# Nanobody design against a bacterial EthD family reductase

An exposed leucine on a helix marked the site on this target, a bacterial EthD family reductase. Beside it ran a strand of mostly hydrophobic residues, and charged side chains lined the edges. The binder was a 126-residue nanobody (VHH). All structures and effects described here were predicted by computation and judged at the binding interface, and none was measured.

Target sequence: SGAEPTIVLNVLYNEPSDPDAFERYYAETHLPLVDKIAGISRAVLTKGLPGPDGSKPPFYRTAQIFFADAAQMAASMGSPEGAAA

Starting nanobody: QVQLVESGGGPVEAGGSLRLSCAASGRTSSIELLAWFRQAPGKEREFLSVLIVEGNTISIADSVKGRFTMSRDPAKITVYLQMNGLKPEDTAVYYCAATKFELEDAPESELWYFDWGQGTQVTVSS

Residues are numbered sequentially along each chain, without an antibody numbering scheme. The starting design met the target through CDR3, which lay across the helix bearing L31 and paired with the strand around L45. In each round, a script mutated the current lead, meaning the best design so far, and the variant was compared with that lead. All mutations were in the binder.

## 1. E102D

The binder's E102, in CDR3, formed backbone hydrogen bonds with A43 and L45 of the target strand. Its side chain packed against the target's R42 and V44 and made a salt bridge with R42.

Shortening it to aspartate was predicted to destabilize the complex, and the starting design remained the lead. The variant could not be placed reliably on the target. Aspartate keeps the charge but is a methylene shorter and less suited to strands, so reach or backbone preference may have mattered.

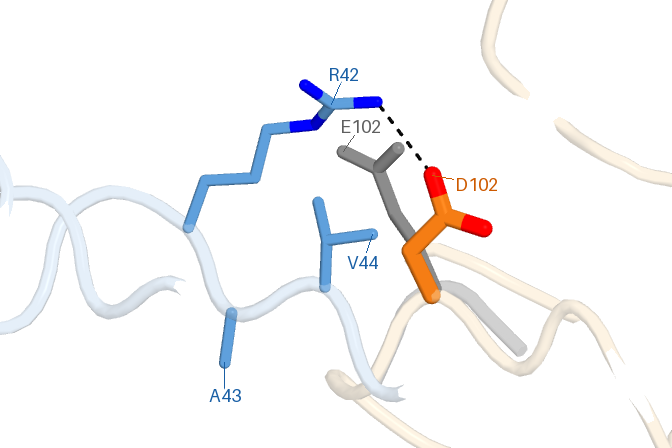
E102D beside target R42, A43 and V44, with the old side chain gray, the new one orange and target residues blue, as in all close-ups. Dashes in these pictures mark polar contacts in a single prediction; a bond that most other predictions lack is treated as absent in the text.

## 2. K100R + D105N

In CDR3, K100 lay against the target's D35, forming a salt bridge with it and a hydrogen bond to its backbone. D105, further along the loop, formed a salt bridge with the target's R61.

The pair was predicted to leave the stability of the complex about the same and was not kept. R100 packed against target D35 and I40 and hydrogen-bonded to the I40 backbone, while N105 bonded to the backbone of target K47. The new contacts may have offset the loss of both salt bridges.

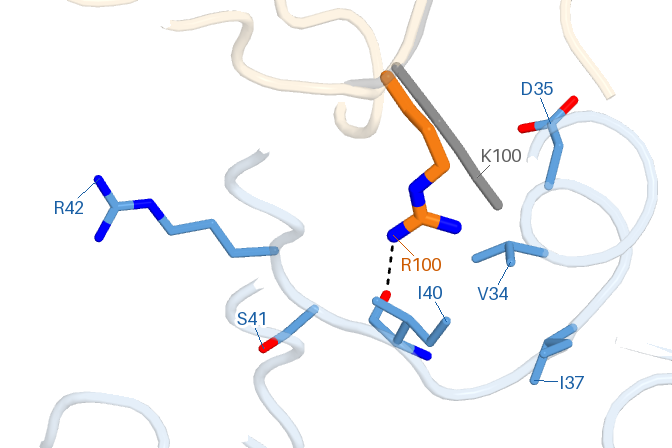
K100R with target V34, D35, I37, I40, S41 and R42.

## 3. F101V + F114S

Both mutations removed aromatic rings from CDR3. F101 sat between the target's helix and strand, touching L31, V34, D35, A43 and L45, while F114 covered target L31 and P32.

Together they were predicted to destabilize the complex and were dropped. No trustworthy binding pose emerged. The smaller side chains probably left the hydrophobic patch around L31 poorly covered, though the loss could not be assigned to either one.

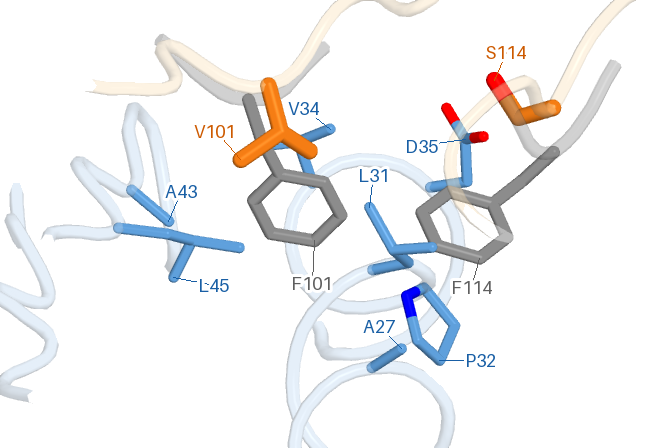
F101V + F114S with target A27, L31, P32, V34, D35, A43 and L45.

## 4. W112Y

W112, in CDR3, rested on the target's helical face, against Y26, A27 and L31.

Tyrosine was predicted to stabilize the complex, and this variant became the current lead. Y112 still packed on target A27 and L31 but no longer on Y26. The contacts did not explain the gain, although a smaller ring with a polar tip may have suited the border of the hydrophobic patch.

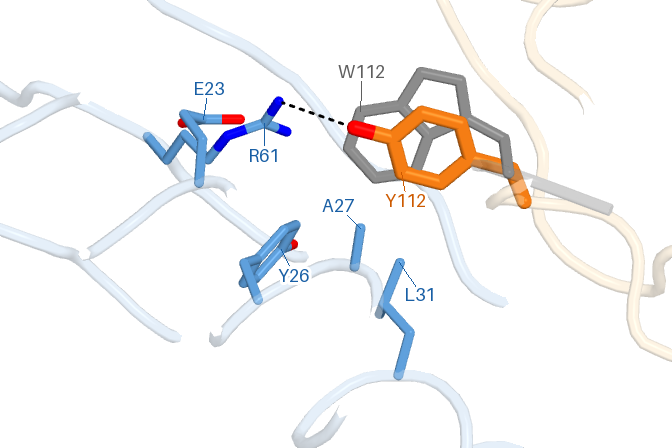
W112Y with target E23, Y26, A27, L31 and R61.

## 5. F101N + L111G

F101 filled the space lined by the target's L31, V34, D35, A43 and L45. L111, also in CDR3, touched A27 on the target helix.

A large destabilization of the complex was predicted, so the lead stood. The variant's position on the target was uncertain. Asparagine would put a polar amide in a mostly nonpolar hollow, and glycine would remove the A27 contact and loosen the loop. Either could have contributed.

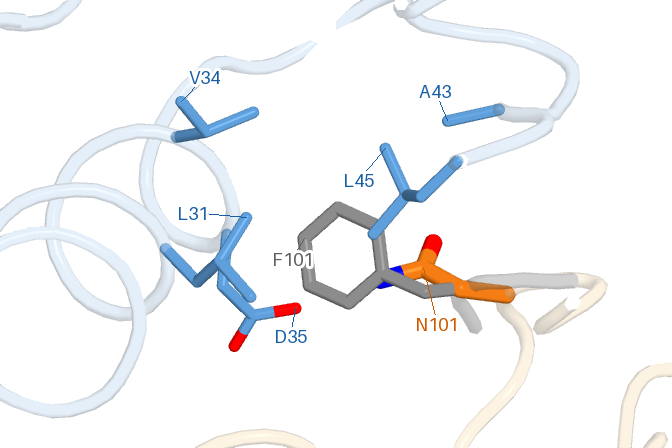
F101N with target L31, V34, D35, A43 and L45.

## 6. E54R

This mutation reversed a charge in CDR2, where E54 had no consistent contact with the target.

The change was predicted to stabilize the complex and was carried forward. R54 packed against the target's R42, and the binder's E104 gained a contact with target V44. Two neighboring positive charges would ordinarily be a liability. However, arginines can stack their flat guanidinium groups, and the added packing may have outweighed the repulsion.

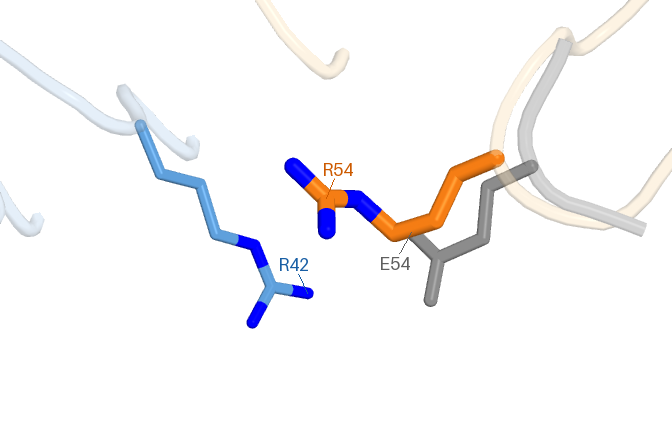
E54R next to target R42.

## 7. K100S + Y112I

In the current lead, K100 packed against the target's D35 and hydrogen-bonded to its backbone. Y112 lay on target Y26 and L31 and now also formed hydrogen bonds with target E23 and R61.

These mutations were predicted to destabilize the complex severely and were discarded. There was no dependable pose from which to read new contacts. Serine lacks the reach of lysine, and isoleucine has neither a ring nor a hydroxyl, so both positions plausibly lost interactions.

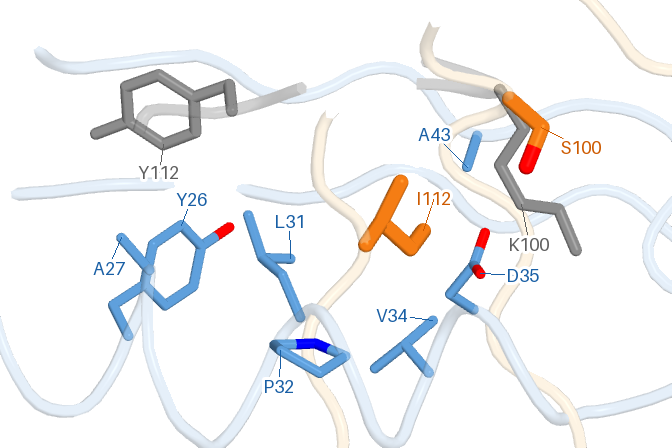
Y112I + K100S laid onto the earlier design's pose, with target Y26, A27, L31, P32, V34, D35 and A43.

## 8. T57S + L103V

T57, in CDR2, made no lasting contact with the target. L103, in the strand-pairing stretch of CDR3, packed on the target's L45.

The pair was predicted to stabilize the complex and gave a new lead. S57 also stayed clear of the target, and V103 only grazed L45, so no added contact accounted for the result. Valine favors an extended backbone and might have steadied the pairing, but its effect was not separated from that of T57S.

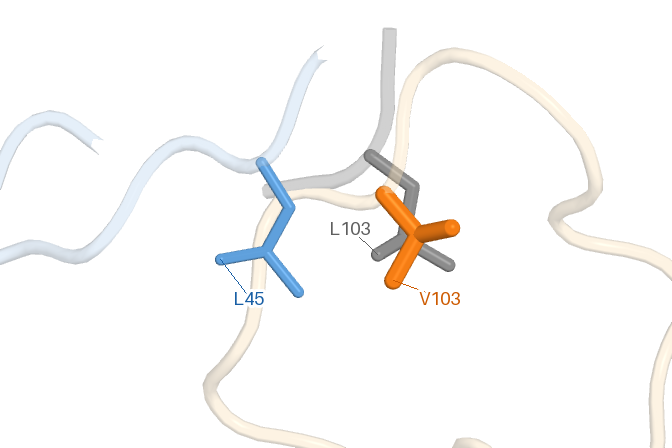
L103V beside target L45.

## 9. D105L

The binder's D105 packed against the target's K47 and formed a salt bridge with R61, while also lying near the like charge of target E23.

With leucine here, the prediction was a destabilized complex, and aspartate stayed. L105 kept the K47 contact but had no interaction with R61. Relief from E23 apparently did not make up for placing a nonpolar group among charged residues.

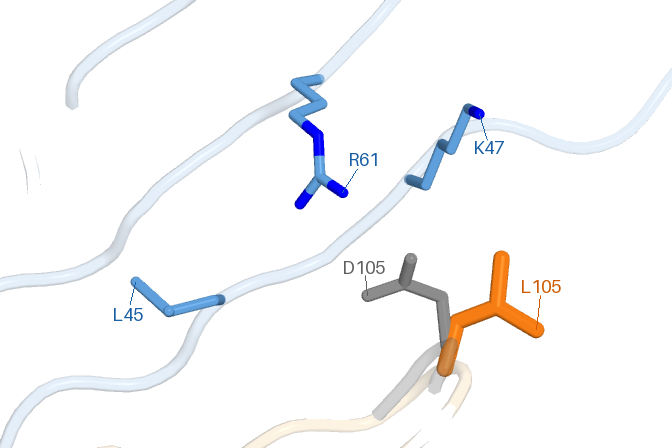
D105L with target L45, K47 and R61.

## 10. K100M + L111R

K100 lay along the target's D35 and donated a hydrogen bond to its backbone. L111 touched the target's A27.

This combination was predicted to stabilize the complex, and both mutations were retained. M100 gave up the hydrogen bond but packed on D35 and on I40, in a target loop. R111 kept the A27 contact, and the binder's D115 came close to the like-charged target D35. Methionine may have suited the nonpolar surface of I40, and arginine the acidic residues along the helix, but neither was tested alone.

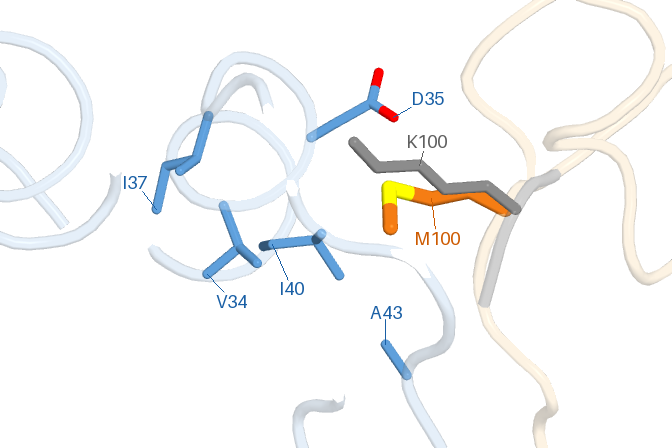
K100M with target V34, D35, I37, I40 and A43.

## 11. R54E

R54 packed against the target's R42 despite their shared positive charge. This mutation restored the original CDR2 glutamate.

The reversal was predicted to destabilize the complex, so arginine remained. E54 made only marginal contact with R42. In agreement with round 6, this suggested that reaching and packing against R42 mattered more here than carrying the opposite charge.

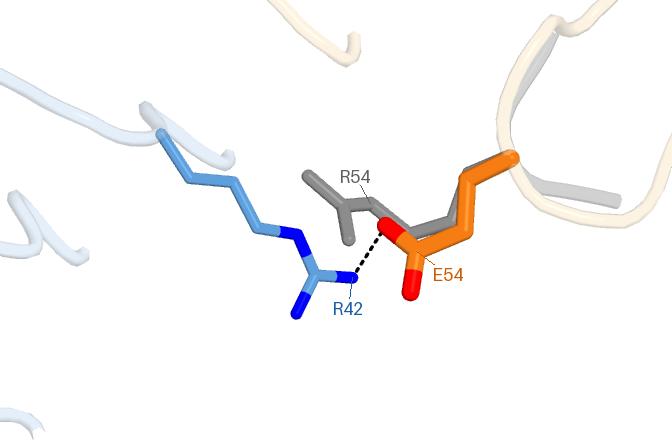
R54E next to target R42.

## 12. F114W

The binder's F114 covered L31 and P32 on the target helix.

Tryptophan was predicted to destabilize the complex strongly and was not adopted. W114 touched the same residues, the binder's Y112 gained contact with target A27, and the binder's D115 no longer sat near target D35. These changes did not explain so large a loss. The bulkier ring may have fitted awkwardly or displaced its neighbors.

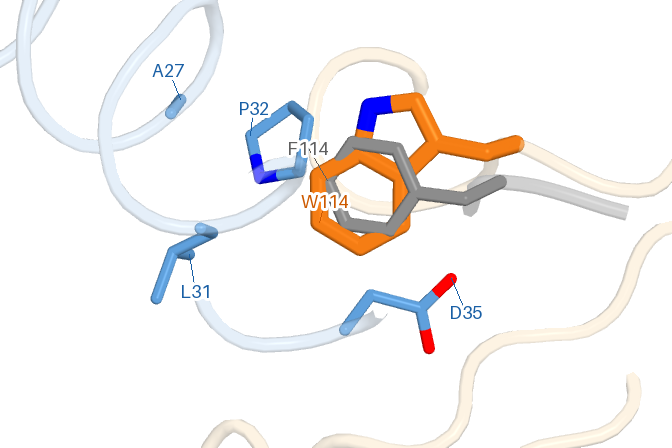
F114W with target A27, L31, P32 and D35.

## 13. D105I

D105 still rested against the target's K47 and held its salt bridge with R61.

The complex was predicted to be greatly destabilized by isoleucine, leaving the lead unchanged. I105 packed on target K47 and L49 but lost the link to R61. As with leucine, a hydrocarbon side chain seemed a poor substitute for a polar one. Branching close to the backbone may have added strain.

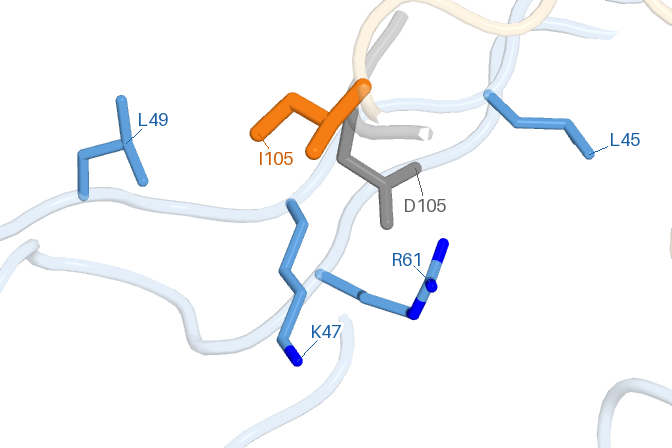
D105I with target L45, K47, L49 and R61.

## 14. F101Y + F114D

F101 nestled among the target's L31, V34, D35, A43 and L45, and F114 lay over target L31 and P32.

The predicted effect was a sharp destabilization of the complex, and neither mutation was kept. Y101 preserved the packing and added hydrogen bonds to target D35 and to the backbones of L31 and D35. D114 lost the helix contacts and put a negative charge near D35. The binder's M100 and D115 both lost their proximity to D35. Removing the ring at 114 was a plausible cause, but the cost of burying a hydroxyl at 101 could not be excluded.

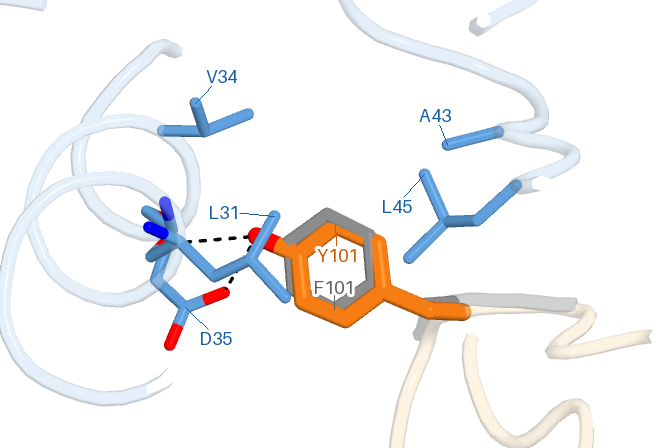
F101Y with target L31, V34, D35, A43 and L45.

## 15. V103Y

The binder's V103 made only light contact with L45 on the target strand.

Enlarging it to tyrosine was predicted to destabilize the complex markedly, and valine was retained. Y103 did pack on L45, but other contacts disappeared: binder E104 with target V44, binder D105 with target K47, and binder Y112 with target L31. The ring probably pushed the surrounding loop out of position.

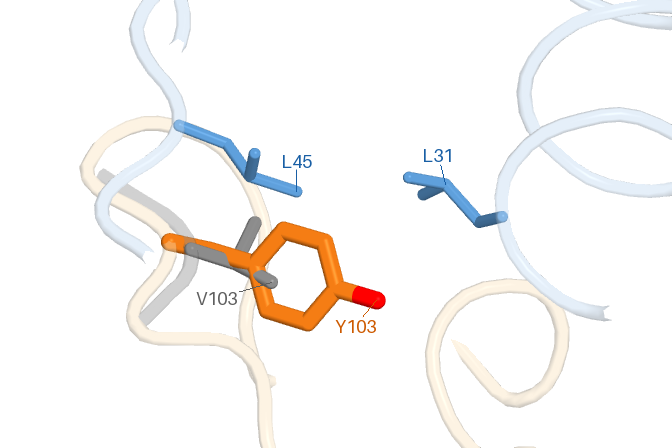
V103Y with target L31 and L45.

## 16. E32G + F114Y

The binder's E32, in CDR1, just brushed the target's R42. F114 packed on the target's L31 and P32.

The two mutations were predicted to stabilize the complex, and the variant took over as lead. G32 had no persistent target contact. Y114 kept the helix packing and added a hydrogen bond to the backbone of target A27. The binder's E102 regained packing on target R42, as did Y112 on target A27. The new hydroxyl may have anchored the ring, while glycine may have freed room near R42. Their shares of the gain remained unknown.

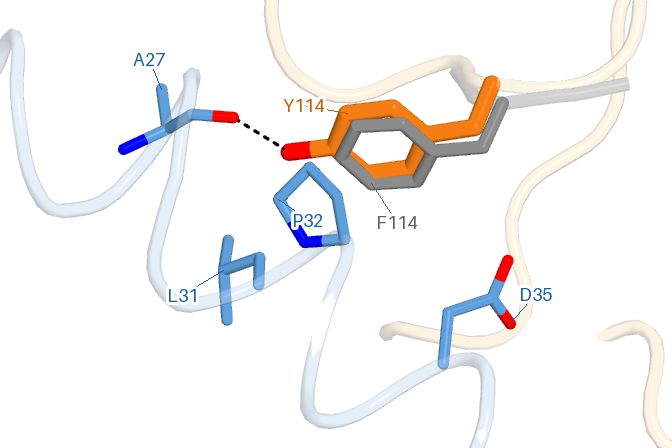
F114Y with target A27, L31, P32 and D35.

## 17. D105Y

In the current lead, D105 again touched the target's K47 and formed a salt bridge with R61.

Tyrosine was predicted to destabilize the complex and was set aside. Y105 packed on target T46 and K47 and hydrogen-bonded to R61. A neutral hydroxyl on a bulky ring apparently could not replace the compact carboxylate.

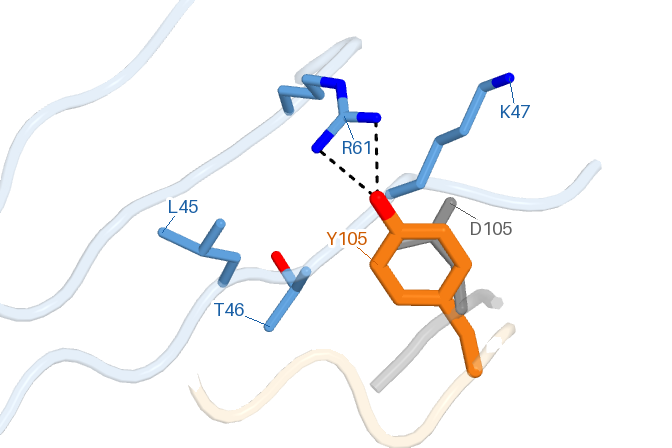
D105Y with target L45, T46, K47 and R61.

## The final design

The best design overall came from round 16 and carried E32G + E54R + T57S + K100M + L103V + L111R + W112Y + F114Y. It was predicted to form a far more stable complex than the starting nanobody, and its interface was modelled with confidence.

Final nanobody: QVQLVESGGGPVEAGGSLRLSCAASGRTSSIGLLAWFRQAPGKEREFLSVLIVRGNSISIADSVKGRFTMSRDPAKITVYLQMNGLKPEDTAVYYCAATMFEVEDAPESERYYYDWGQGTQVTVSS

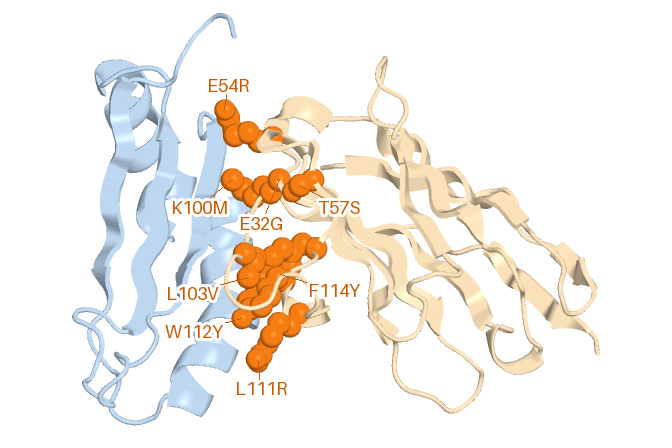
The whole final complex, with the target pale blue, the binder pale orange and side chains that differ from the start as orange spheres.

## What this target wants from a binder

The predictions favored aromatic cover around the target's L31. Binder F101 sat between helix and strand, and every variant that replaced it fared worse, although each carried a second mutation. Tyrosine outperformed tryptophan at binder position 112, and in the final design it also hydrogen-bonded to target R61. Position 114 accepted phenylalanine or tyrosine over target L31 and P32. Tryptophan there was strongly disfavored, and variants that removed the ring at 112 or 114 also lost ground.

Along the target strand, the models favored backbone pairing through binder E102 and E104, with glutamate rather than aspartate at 102 to meet target R42. Position 103 suited a modest aliphatic residue such as valine, whereas tyrosine disturbed neighboring contacts. Position 105 called for a small polar side chain, with aspartate bridging to target R61. Asparagine appeared tolerable in a paired change, but leucine, isoleucine and tyrosine were all disfavored.

At the edges, the predictions preferred arginine at binder position 54, packed against target R42 despite the like charge. Methionine at 100, against target D35 and I40, and arginine at 111, against target A27, were favored as a pair. The main things to avoid were stripping rings from the L31 patch, adding bulk at 103 or 114, and putting a hydrophobic residue opposite R61 at 105.